Q: The target is a DUF2017 domain-containing protein, possibly just one domain of it: MARRFESTRRGVTATLDDDERALLAGLMGEVAELLDDGTVPSEDPLEALVGTGGPTTPPSDPAVARLLPQGATDDPDAAREFRRLTEKGLRARKREALERARATLDRPGVFVLDPDEAHAWLVSLTDVRLVLAERLGLRTDDDAEQVLADAASRDPEDPRVWMASVYDFLTWLQESLVGALTARRGRPGR

The starting design is a 64-residue minibinder: SSDWLIARDGDYFIAYNKKTKEFLLFALSFSEEMKKVVREFIKKHPELKDDVLKFLKDKGYELD

Where do they meet?

A: On a largely helical patch of the target, where hydrophobic L23, L27, V131, L132, W162 and M163 lie alongside charged E30, E33, R135 and R160 and a loop carrying E157 and D158. All structures and binding outcomes here are computed predictions, not measurements. Each design is compared with the reference, the best so far.

Q: The binder's F26, on its third strand, rests against target L132, W162 and M163. Is predicted binding increased, decreased or unchanged by F26Y?

A: Decreased, and the binder's placement becomes uncertain. The added hydroxyl probably lacks a good partner in these greasy surroundings.

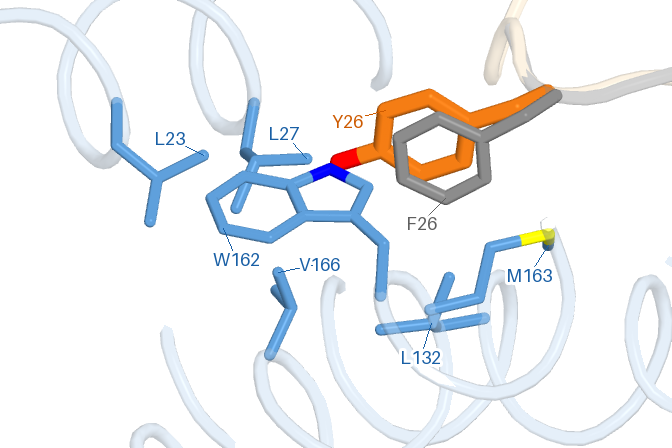
F26Y near target L132, W162 and M163, with the old side chain gray, the new one orange and target residues blue. Only one of the repeated predictions is pictured each time, with dashes for its possible hydrogen bonds; only those that persist from model to model count as bonds in the text.

Q: On the binder's first strand, W4 lies against target D158 and P159. With W4N as the only difference, would predicted binding stay the same?

A: No, it would decrease, with no reliable pose. Asparagine likely cannot replace the broad ring surface that tryptophan offers a proline.

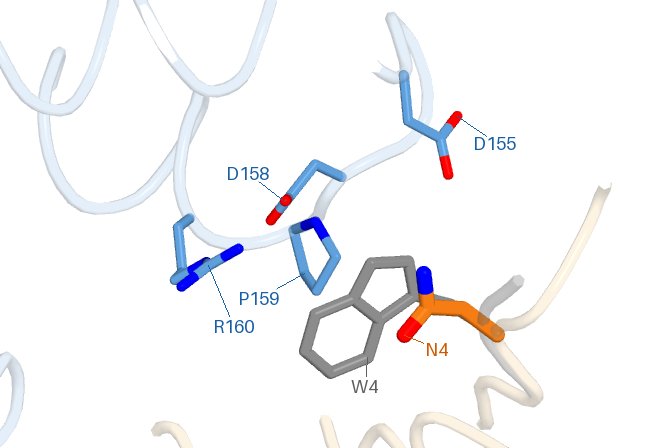
W4N overlaid on the earlier pose, near target D158 and P159.

Q: The binder's A15, on the second strand, just grazes target P159. What does A15V do to predicted affinity?

A: It falls, and no dependable pose emerges. There may be too little room for a branched side chain.

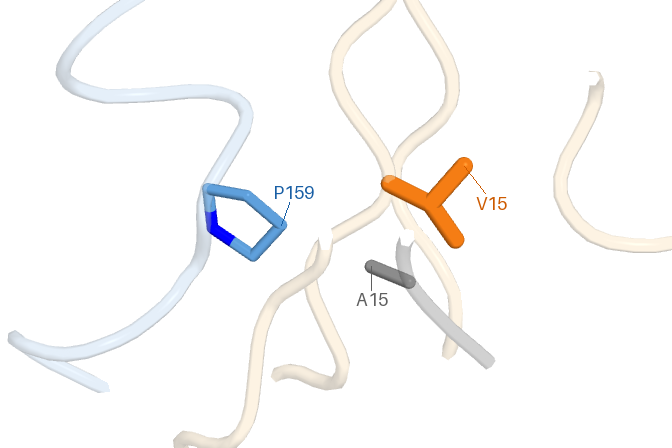
A15V overlaid on the earlier pose, near target P159.

Q: Binder loop residue S2 touches target E157. Would S2Y be expected to outcompete the reference?

A: No, it would plausibly lose, and its position is unsettled. A bulky ring may fit poorly beside this acidic loop.

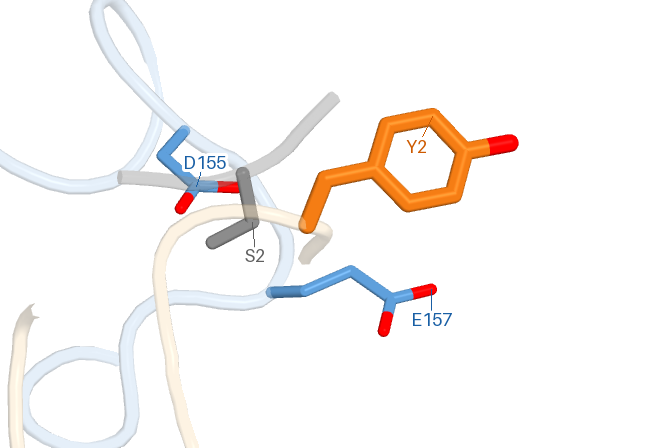
S2Y near target D155 and E157.

Q: Binder loop residue L28 nestles against target L27, E30, V131 and L132, with backbone hydrogen bonds to E30 and R135. How would you classify predicted binding with L28D?

A: Decreased, without a trustworthy pose. Aspartate would put a negative charge among hydrophobic side chains and near target E30, both probably costly.

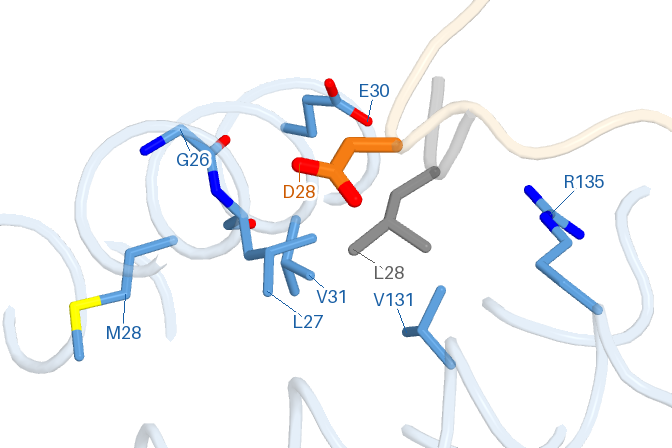
L28D overlaid on the earlier pose, near target L27, E30 and V131.

Q: If L28F alone replaced that same leucine, would modelled binding hold?

A: No, it would decrease, and the pose is again doubtful. Phenylalanine is hydrophobic too, so the hollow seems to select for size and shape as well.

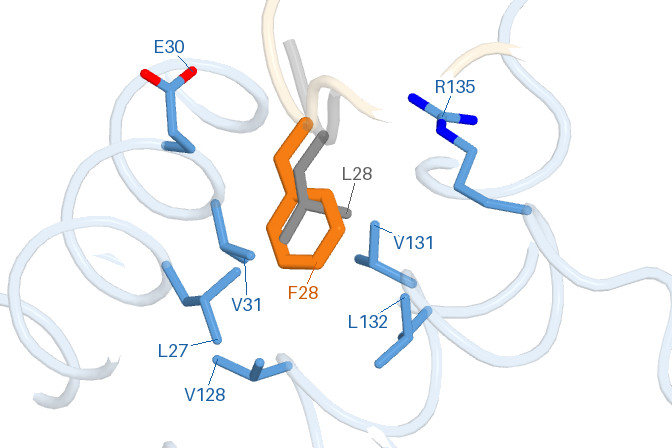
L28F near target L27, V131 and L132.

Q: The binder's L24, on the third strand, meets target P159, R160 and M163. How does predicted affinity respond to L24Y?

A: It falls, leaving the docking unresolved. The larger ring may crowd the start of that target helix.

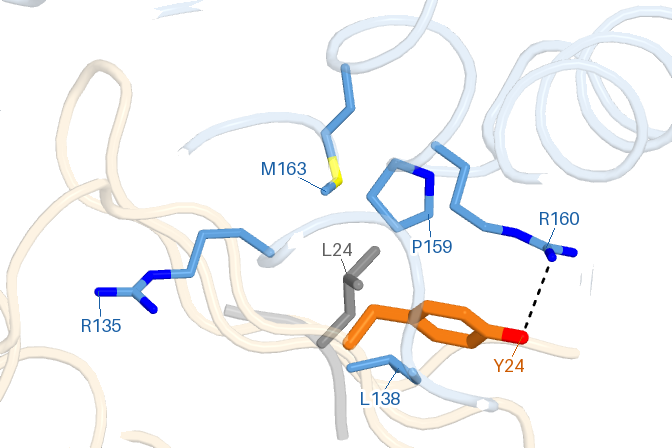
L24Y near target P159, R160 and M163.

Q: Would L24A, shortening the same leucine, be expected to beat the reference?

A: Yes, plausibly, and it becomes the reference. Alanine keeps only the contact with target R160, while the binder's E22 gains a salt bridge to that arginine. Less bulk may let the two charges approach.

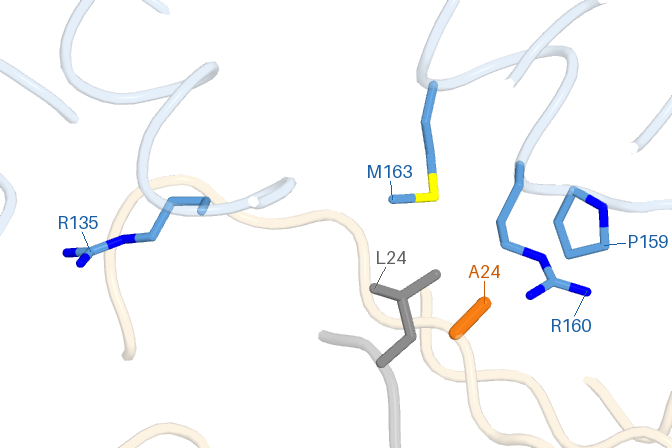
L24A near target P159, R160 and M163.

Q: Binder loop residue A27 only brushes target E30 and R135. Does A27V increase predicted binding, decrease it or leave it unchanged?

A: It decreases it, and the pose is unreliable. Branching might disturb the neighbouring backbone hydrogen bonds of binder L28, though the contacts do not establish this.

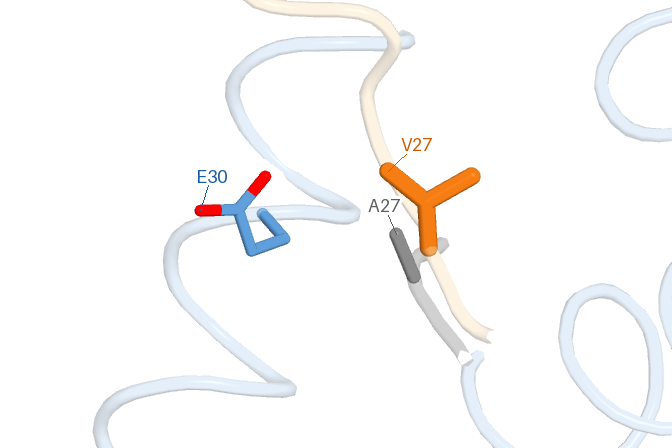
A27V near target E30.

Q: The binder's A24 now touches target R160. Would computed binding be the same with only A24H changed?

A: No, it would decrease sharply, with no clear placement. Like tyrosine, histidine probably brings a ring where space is tight.

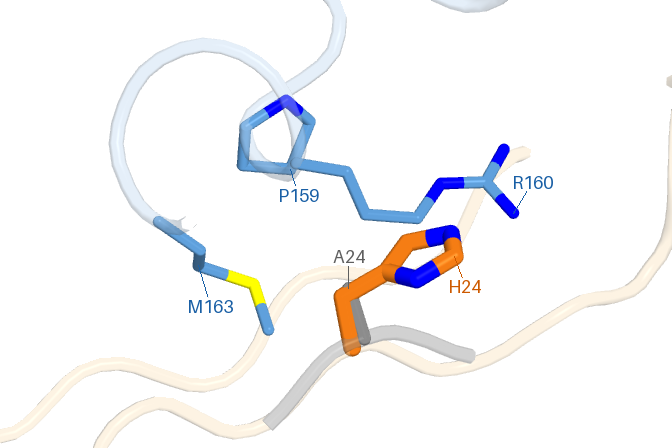
A24H overlaid on the earlier pose, near target P159, R160 and M163.

Q: Binder loop residue S31 makes glancing contact with target E33. What happens to predicted affinity with S31I?

A: It falls steeply, and the binding geometry is uncertain. Isoleucine's branched, nonpolar side chain cannot hydrogen-bond to glutamate and may also strain the loop.

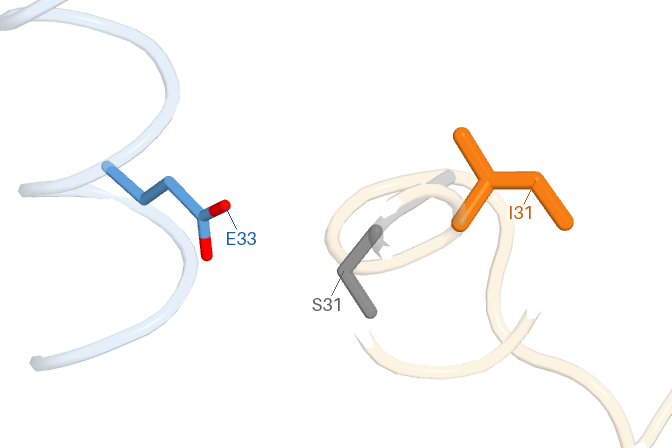
S31I overlaid on the earlier pose, near target E33.

Q: The binder's F30, in that loop, has no consistent contact with the target. Would F30D be predicted to outcompete the reference?

A: No, it would plausibly lose by a wide margin, with no settled pose. Interface contacts do not explain this. The ring may support the binder's own structure, or the target's nearby acids may repel aspartate.

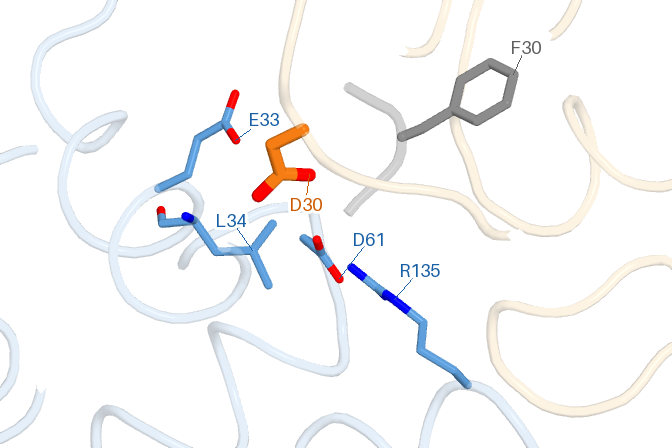
F30D overlaid on the earlier pose, near target E33, L34 and R135.

Q: Back at binder S31, which skims target E33, how would you classify predicted binding with S31N?

A: Greatly increased, so this design is the new reference. Asparagine hydrogen-bonds to target E33, binder S29 regains its bond to that glutamate, and binder F26 picks up target L27. The amide probably reaches further than serine's hydroxyl and steadies the loop.

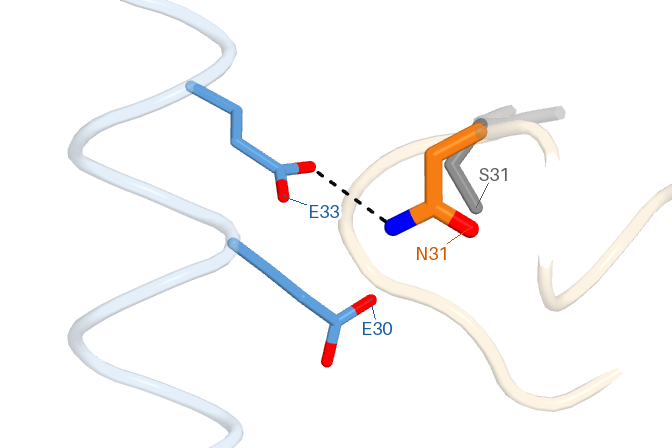
S31N near target E30 and E33.

Q: The binder's L28 still sits among target L27, E30, V131 and L132. With L28S alone, would predicted binding stay level?

A: No, it would drop heavily, with no credible pose. Serine likely leaves the hollow unfilled. Together with aspartate and phenylalanine, it suggests that leucine supplies both the shape and the nonpolar surface needed.

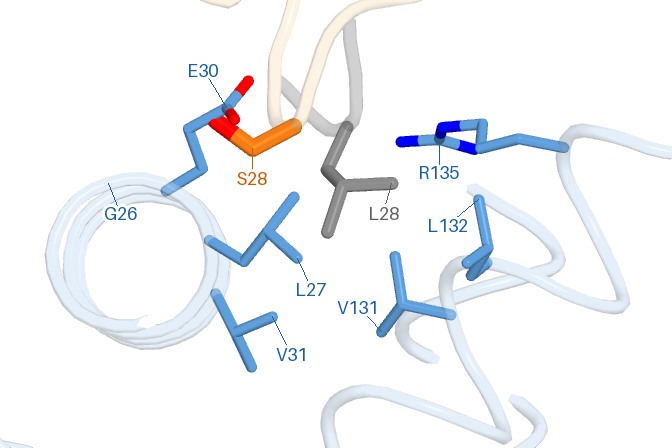
L28S overlaid on the earlier pose, near target L27, V131 and L132.

Q: Binder A24 leans on target R160. Describe predicted affinity after A24V.

A: It holds about steady, and alanine stays. Valine adds contacts with target P159 and M163, and binder W4 reaches target E157. A compact side chain apparently fits, but extra contacts need not bring a gain.

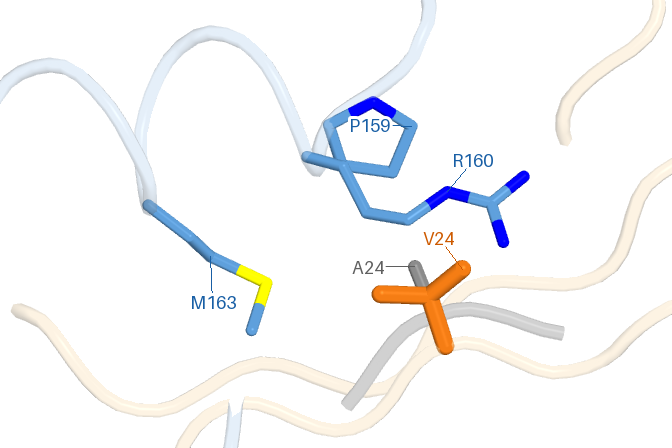
A24V near target P159, R160 and M163.

Q: Binder loop residue D11 lies against target L23 and W162. Would D11Y be expected to win against the reference?

A: Yes, plausibly, and the swap is kept. Tyrosine gives up target W162 but lies along L23, G26, L27 and E30, hydrogen-bonding to E30 and to the backbone of G26 and L27. Glycine's lack of a side chain probably leaves room for the ring, which suits this largely nonpolar surface better than a charge does.

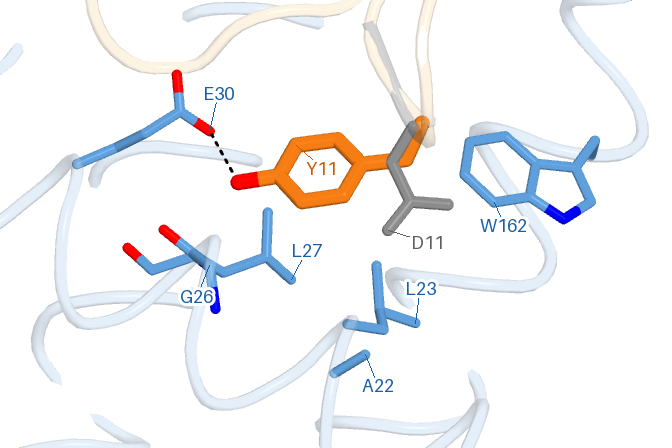
D11Y near target L23, G26, L27 and E30.

Q: The binder's F13, on the second strand, contacts target P159, W162 and M163. Is predicted binding increased, decreased or unchanged by F13L?

A: Essentially unchanged, so phenylalanine remains. Leucine touches only target P159, suggesting that the ring's other contacts add little.

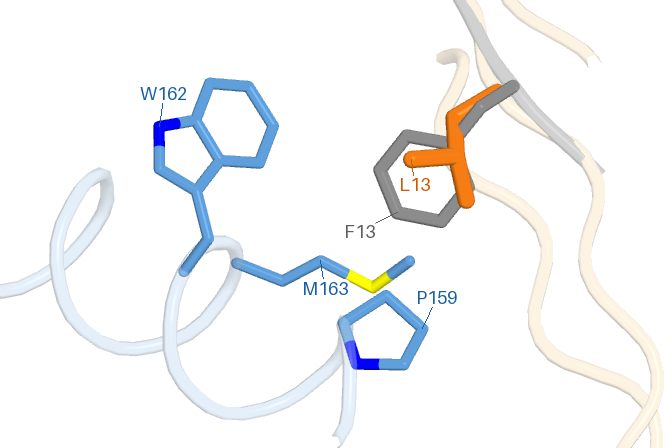
F13L near target P159, W162 and M163.

Q: Which design is best overall?

A: The one combining L24A, S31N and D11Y, which has a confidently modelled interface and is predicted to bind far better than the start: SSDWLIARDGYYFIAYNKKTKEFALFALSFNEEMKKVVREFIKKHPELKDDVLKFLKDKGYELD

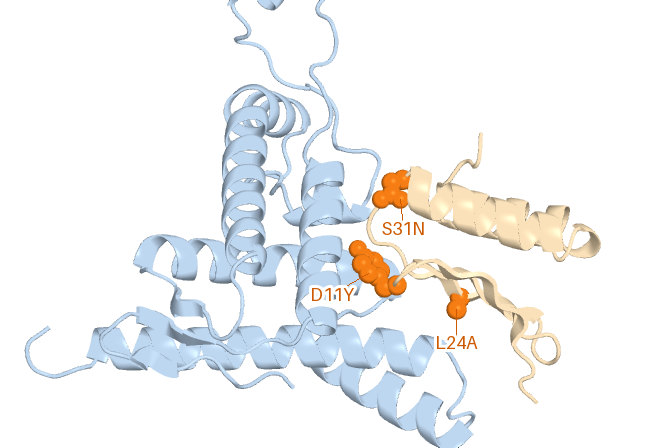
The final complex, with the target pale blue, the binder pale orange and the changed side chains as orange spheres.

Q: What does this target want from a binder?

A: The predictions favor a closely fitted hydrophobic centre: binder L28 against target L27, V131 and L132, and binder F26 against target L132, W162 and M163. Binder W4 covers target P159, and binder Y11 lies along the helix at target G26. Binder position 13 accepts phenylalanine or leucine.

Around that centre, they favor polar partners for the target's charges, with binder S29 and N31 bonding to E33 and binder E22 pairing with R160. Binder position 24 does best with alanine or valine.

They disfavor rings at binder position 24, added bulk at 2, 15 and 27, a hydroxyl on F26, isoleucine at 31, and polar or aromatic replacements for L28. Binder W4 is worth keeping, as is F30, despite its lack of steady contact with the target.